A cysteine on a β-strand offers its backbone as a hydrogen-bonding partner, right beside a helix rich in polar side chains. Together, strand and helix form the site that a nanobody (VHH) approaches on an HMA domain-containing protein from Clostridia.

The target sequence: MKSVIKIANMKSLADVNSIREAISMNEGVIACQINKEKQEVNVVYDKYFLNEDKLVQCLEDLGYTVL

The starting nanobody: EVQLLESGGGEVQPGGSLRLSCAASGFTFSDYYMSWYRQAPGKQREWVSTIYSDGDIFYAESVKGRFTISRDNAKNTLYLQMSSLRAEDTAVYYCAAGKAEMIGDDPWFIPRKMYWGQGTLVTVKP

Co-folded model of the target and the binder:
């Protein structure tokens, strides 16, 4: 399963690192790639363990605005 | 065989300091970014800090200004200098090593390919 999550306030390399670490701590995440310029997080995950809503909630809990 | 071996944990009073070390072997240390994580009893593991082989450093907000991460590539060793310790810093601290995988021109992070240490306990007395 793959999701592309767009984040309005991902601006710095520190944001990229924080988002990657937060996504990676979720069980079921297989791979993660972040495009800072497009403000996009690409996540490949096992739909048996995880869904996009949980990933979005994880990011919003950190103060990021998901579009 | 890959090994990450943490040391330096112990008991400390609030406001005190500790220095953690992580000795690495079995892989090319300079190819990997190195991280500290921590897990308090009954809580999920949380990210603390990361240092890349090029020297870029990042901290979680909760430790910024109090903790300093460093690495010695010649000694294959990662360090965490902790100061101004608080009760909420009580946790098992884990050393971790990661490496981006290139798929086409894009660097992908693959969590299951991370190496992990066994942890060292830090207790900040109430």
């Amino acid at each position: 399963m793959k999701s592309v999550i767009k984040i309005a306030n991902m601006k710095s390399l520190a944001d990229v690192n924080s988002i990657r670490e937060a996504i990676s701590m979720n069980e079921g995440v297989i791979a993660c790639q972040i495009n800072k310029e497009k403000q996009e997080v690409n996540v490949v995950y096992d739909k048996y363990f995880l869904n996009e809503d949980k990933l979005v909630q994880c990011l919003e809990d950190l103060g990021y605005t998901v579009l | 065989e890959v090994q990450l071996l943490e040391s330096g944990g112990g008991e400390v009073q609030p406001g005190g300091s500790l220095r953690l070390s992580c000795a690495a072997s079995g892989f090319t240390f300079s190819d990997y970014y190195m991280s500290w994580y921590r897990q308090a009893p009954g809580k999920q593991r949380e990210w603390v800090s990361t240092i890349y082989s090029d020297g870029d450093i990042f901290y979680a907000e909760s430790v910024k200004g109090r903790f300093t991460i460093s690495r010695d590539n010649a000694k294959n060793t990662l360090y965490l200098q902790m100061s101004s310790l608080r009760a909420e810093d009580t946790a098992v601290y884990y050393c971790a090593a990661g490496k981006a995988e290139m798929i086409g021109d894009d660097p992908w992070f693959i969590p299951r390919k991370m190496y992990w240490g066994q942890g060292t306990l830090v207790t900040v007395k109430p």

Every structure here, and every verdict on whether a replacement helps or hurts binding, comes from calculation, not experiment. Numbering runs sequentially along each chain, with no antibody scheme.

At the start, binder Y37, W47, Y52, F58 and P111 line the target helix between L13 and M25. In CDR3, D106 and W108 rest on the target's sheet, and F109 pairs its backbone with target C32. Each design modifies the parent sequence, meaning the best one so far.

Q: What does D105G/I110F/M114E do to CDR3? I110 grazes target I30 and A31, while D105 and M114 have no lasting contacts.

A: Predicted binding is reduced. No reliable complex emerges, so the cause cannot be traced to any one replacement.

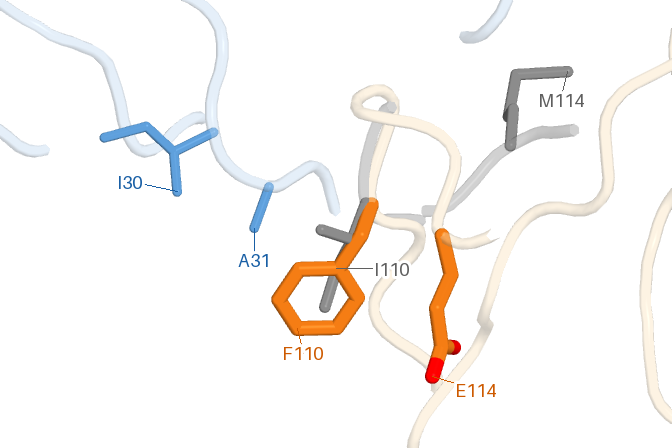
I110F/M114E near target I30 and A31, with old side chains gray, new ones orange and target residues blue. Each close-up shows one of several predicted models, with close polar atoms joined by dashes; the text counts only contacts that most of the models share.

Q: How about D105G/W108M? D105 makes no steady contact, but W108 spreads across target A31, C32, Q33, N42 and V44.

A: The calculation disfavors the pair and leaves the binder's placement uncertain. A flexible methionine probably cannot cover the sheet as a flat indole does.

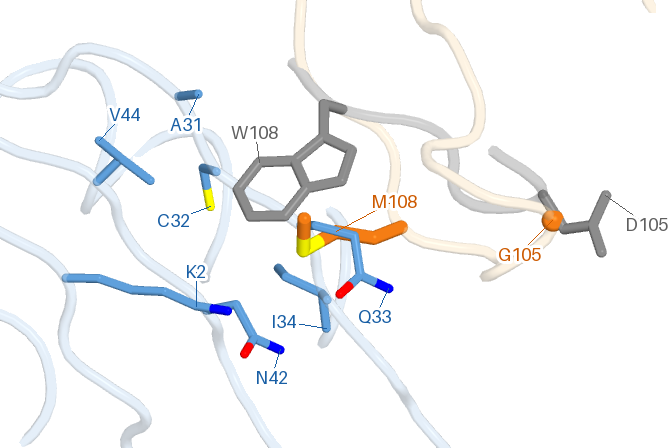
D105G/W108M laid onto the parent's pose, with target A31, C32, Q33, N42 and V44.

Q: What happens with M114R alone, at a CDR3 position that has no stable partner?

A: Predicted affinity increases, and M114R enters the parent sequence. The arginine forms a salt bridge with target E21, which likely explains the gain.

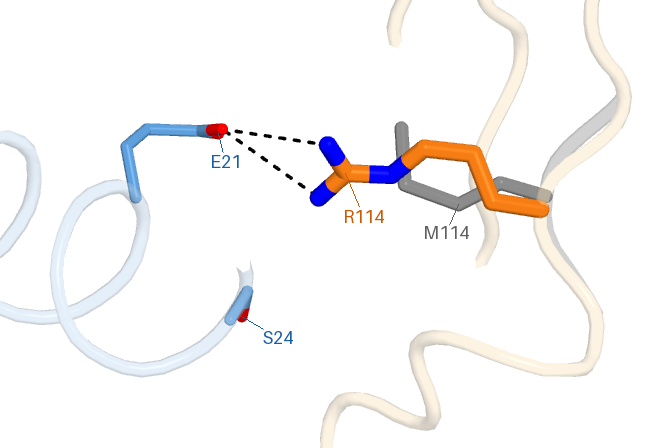
M114R with target E21 and S24.

Q: Does D56N/D105G matter, when neither aspartate, in CDR2 and CDR3 respectively, steadily touches the target?

A: It is predicted to be beneficial, and both replacements carry forward. The new residues make no lasting contacts either, so the interface offers no direct explanation, though shedding two negative charges may contribute.

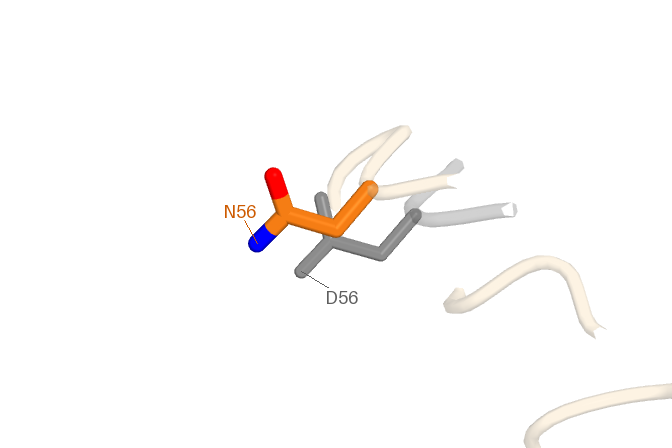
D56N, with no target residue close enough to draw.

Q: What comes of Y33G/F58R? Y33 in CDR1 leans on target R20, and F58 in CDR2 covers target L13, A14 and N17.

A: Predicted binding drops sharply, with no dependable arrangement of the chains. Losing two aromatic surfaces along the helix is a plausible cause, although their shares cannot be separated.

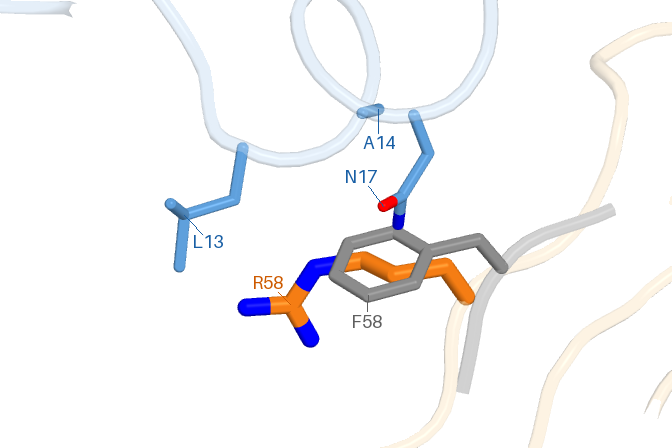
F58R with target L13, A14 and N17.

Q: How does D106Y/I110F/R112N fare? In CDR3, D106 lies against target Q33, I110 skims target I30 and A31, and R112 has no regular partner.

A: Predicted binding is greatly improved, and all three join the parent sequence. Y106 still meets target Q33, F110 settles on target A31, and N112 brushes target V29, while the R114 salt bridge disappears. The two rings may cover the strand more fully, but no replacement can take sole credit.

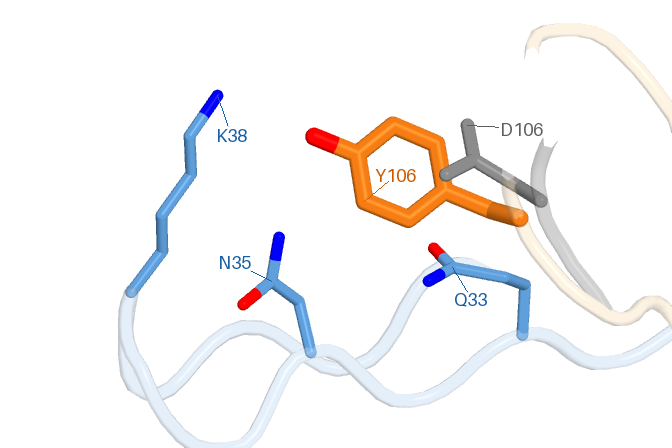
D106Y with target Q33, N35 and K38.

Q: What about Y106T/P107L/W108F? Y106 rests on target Q33, P107 lightly touches target C32 and Q33, and W108 spans the sheet.

A: Predicted affinity decreases steeply. T106 and L107 keep similar contacts, and binder R114 gains a hydrogen bond to the backbone of target S24, but F108 packs against Q33 alone. The smaller ring's lost coverage is the likeliest problem.

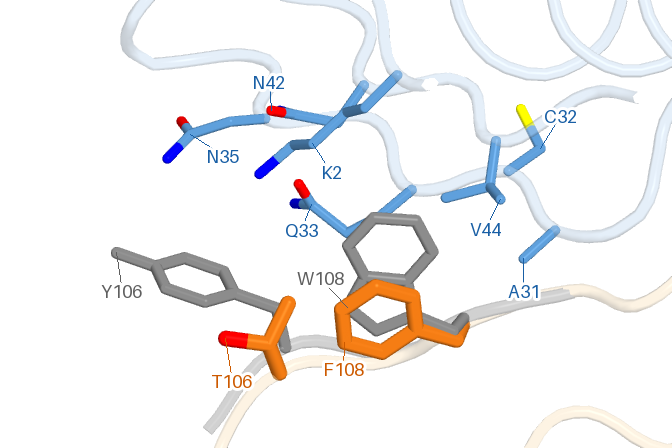
Y106T/W108F with target A31, C32, Q33, N42 and V44.

Q: What is the effect of W108Y/F109L? Next to W108 on the sheet, F109 presses on target R20 and bonds to the backbone of target C32.

A: The pair is predicted to be very harmful, and no trustworthy complex results. Leucine has the same backbone groups, so the trouble presumably lies in reduced side-chain packing at one or both positions.

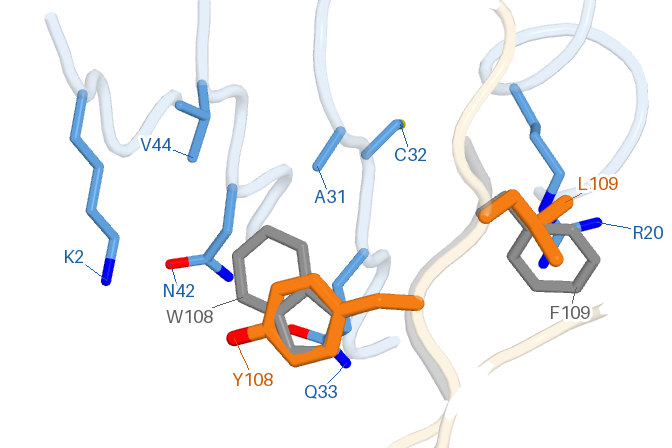
W108Y/F109L with target R20, A31, C32, Q33, N42 and V44.

Q: How does the interface respond to F110D, which replaces the ring lying on target A31?

A: This single replacement is strongly disfavored by the calculation, and the binder has no well-defined position. Aspartate would put a charge against a nonpolar methyl group, probably losing both packing and contact with water.

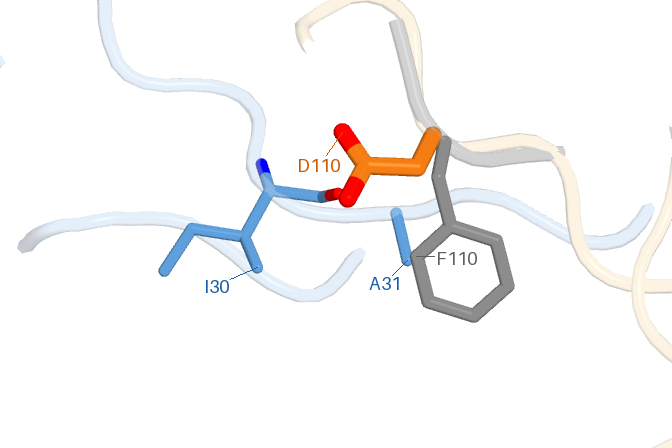
F110D with target I30 and A31.

Q: What follows from T50F in CDR2, where the threonine only just reaches target N17 and E21?

A: Predicted binding is much reduced. Yet F50 packs against target N17, R20 and E21, and binder R114 regains its salt bridge. These contacts do not explain the loss, though the ring might crowd polar groups that need water or hydrogen bonds.

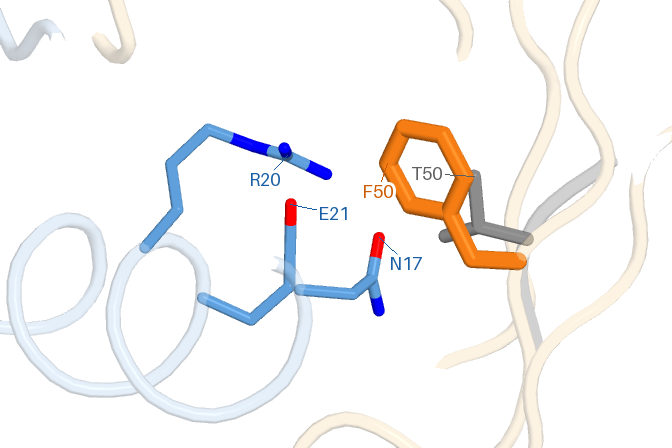
T50F with target N17, R20 and E21.

Q: And P107F/R114Y? Both CDR3 residues make only glancing contacts, P107 with target C32 and Q33, and R114 with target E21 and S24.

A: The design is predicted to be highly deleterious. F107 keeps the same faint contacts, Y114 grazes only target S24, and binder N112 now rests on target I30. Such small shifts explain little, but losing proline's rigidity or arginine's charge could matter.

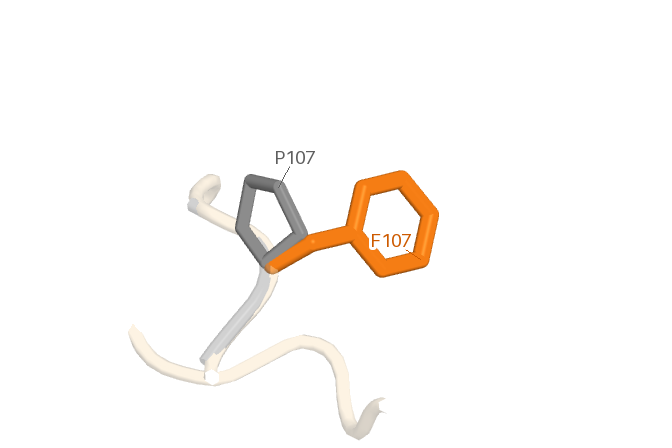
P107F, with no target residue near enough to draw.

Q: Where does Y32A/W108Y/F109L lead? Y32 in CDR1 has no persistent contact, while W108 covers the sheet and F109 meets target R20 and C32.

A: Predicted affinity falls far below that of the parent sequence, with no convincing binding geometry. W108Y/F109L behaves similarly without Y32A, so that pair is probably enough to account for it.

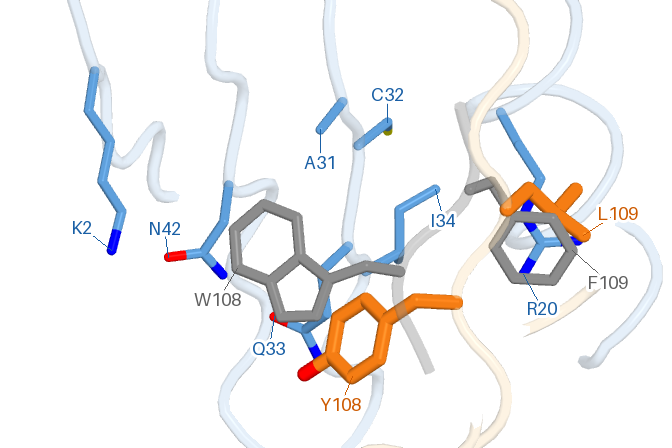
W108Y/F109L laid onto the parent's pose, with target R20, A31, C32, Q33 and N42.

Q: What does T50I/Y52M/F109L bring? T50 skirts target N17 and E21, Y52 in CDR2 hydrogen-bonds to target N17 and R20, and F109 contacts target R20 and C32.

A: The calculation heavily disfavors it and cannot place the binder reliably. Methionine lacks tyrosine's hydroxyl and leucine lacks a ring, so target R20 may lose two partners at once.

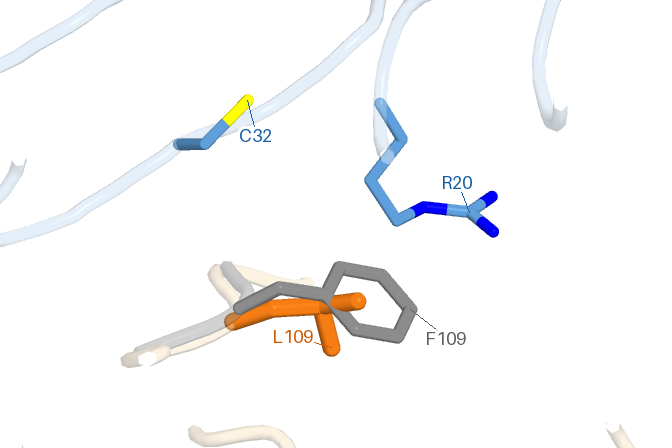
F109L with target R20 and C32.

Q: How does W108F/F109Y/F110V compare? These neighboring rings lie on the target's sheet, R20 and A31, respectively.

A: A large decrease in predicted affinity follows, and the modelled complex is uncertain. Smaller side chains at 108 and 110 plausibly thin the packing, while the effect of the hydroxyl at 109 cannot be isolated.

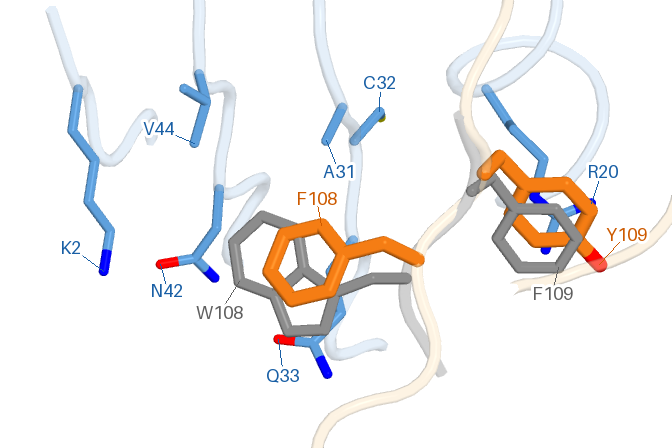
W108F/F109Y with target R20, A31, C32, Q33, N42 and V44.

Q: What happens with P111R/R114A? P111 in CDR3 sits against target S24 and V29, and R114 lightly touches target E21 and S24.

A: Predicted binding is greatly reduced. R111 hydrogen-bonds to the backbone of target S24, N26 and I30 and stays against V29, binder Y33 packs against target R20, and A114 has no steady partner. The added bonds may not repay the loss of a loop-stiffening proline or of the charge at 114.

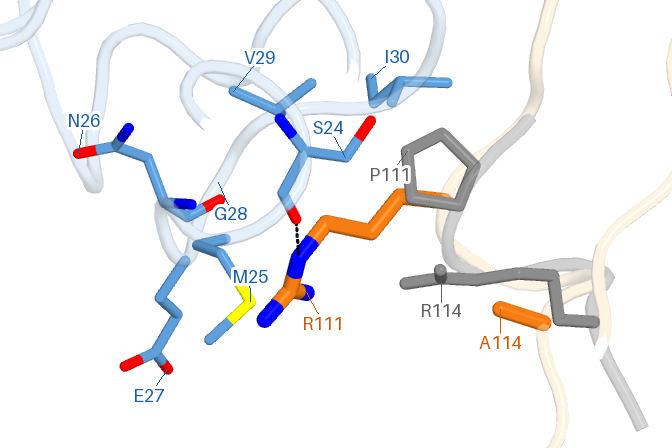
P111R/R114A with the target stretch from S24 to I30.

Q: What does Y52N do, given the tyrosine's hydrogen bonds to target N17 and R20?

A: It is predicted to be severely harmful. N52 loses both bonds and scarcely reaches target R20. Asparagine is polar, but apparently too short for this job.

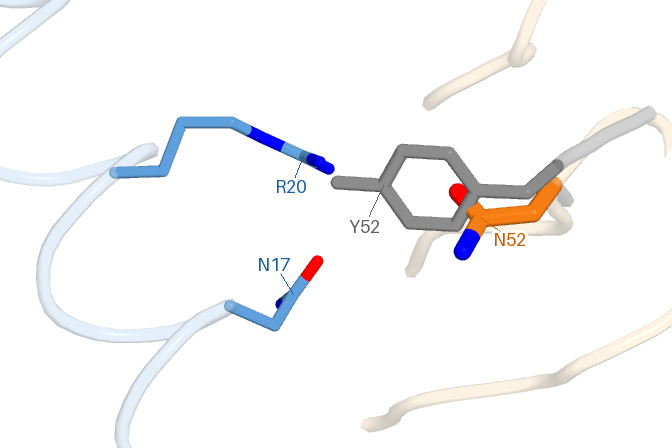
Y52N with target N17 and R20.

The best design carries D56N/D105G/D106Y/I110F/R112N/M114R, with a confidently modelled interface and predicted binding far better than at the start.

Its sequence: EVQLLESGGGEVQPGGSLRLSCAASGFTFSDYYMSWYRQAPGKQREWVSTIYSDGNIFYAESVKGRFTISRDNAKNTLYLQMSSLRAEDTAVYYCAAGKAEMIGGYPWFFPNKRYWGQGTLVTVKP

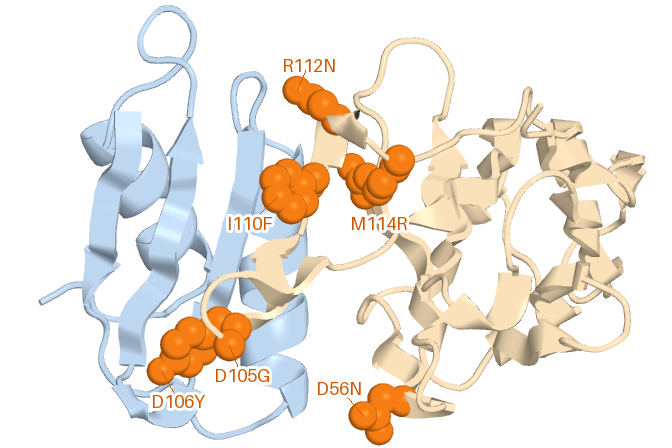
The final complex, with the target pale blue, the binder pale orange and side chains that differ from the start as orange spheres.

Against this target, the predictions favor an aromatic CDR3 laid along the strand. Binder W108 supplies a broad ring over the sheet, F109 combines packing on target R20 with a backbone bond to C32, and Y106 and F110 cover target Q33 and A31. Prolines at 107 and 111 appear worth keeping, though neither is tested alone. Arginine is favored over methionine at binder position 114, even though its salt bridge does not persist, and so is removing the aspartates at 56 and 105 together.

Along the helix, the predictions favor a long hydrogen-bonding side chain, binder Y52, reaching target N17 and R20. Binder Y37 bonds to target E21, while W47 and F58 provide aromatic packing. They argue against shrinking the interface rings, putting an acid at binder position 110 or forcing a bulky ring into position 50. Extra contacts alone do not guarantee better predicted binding.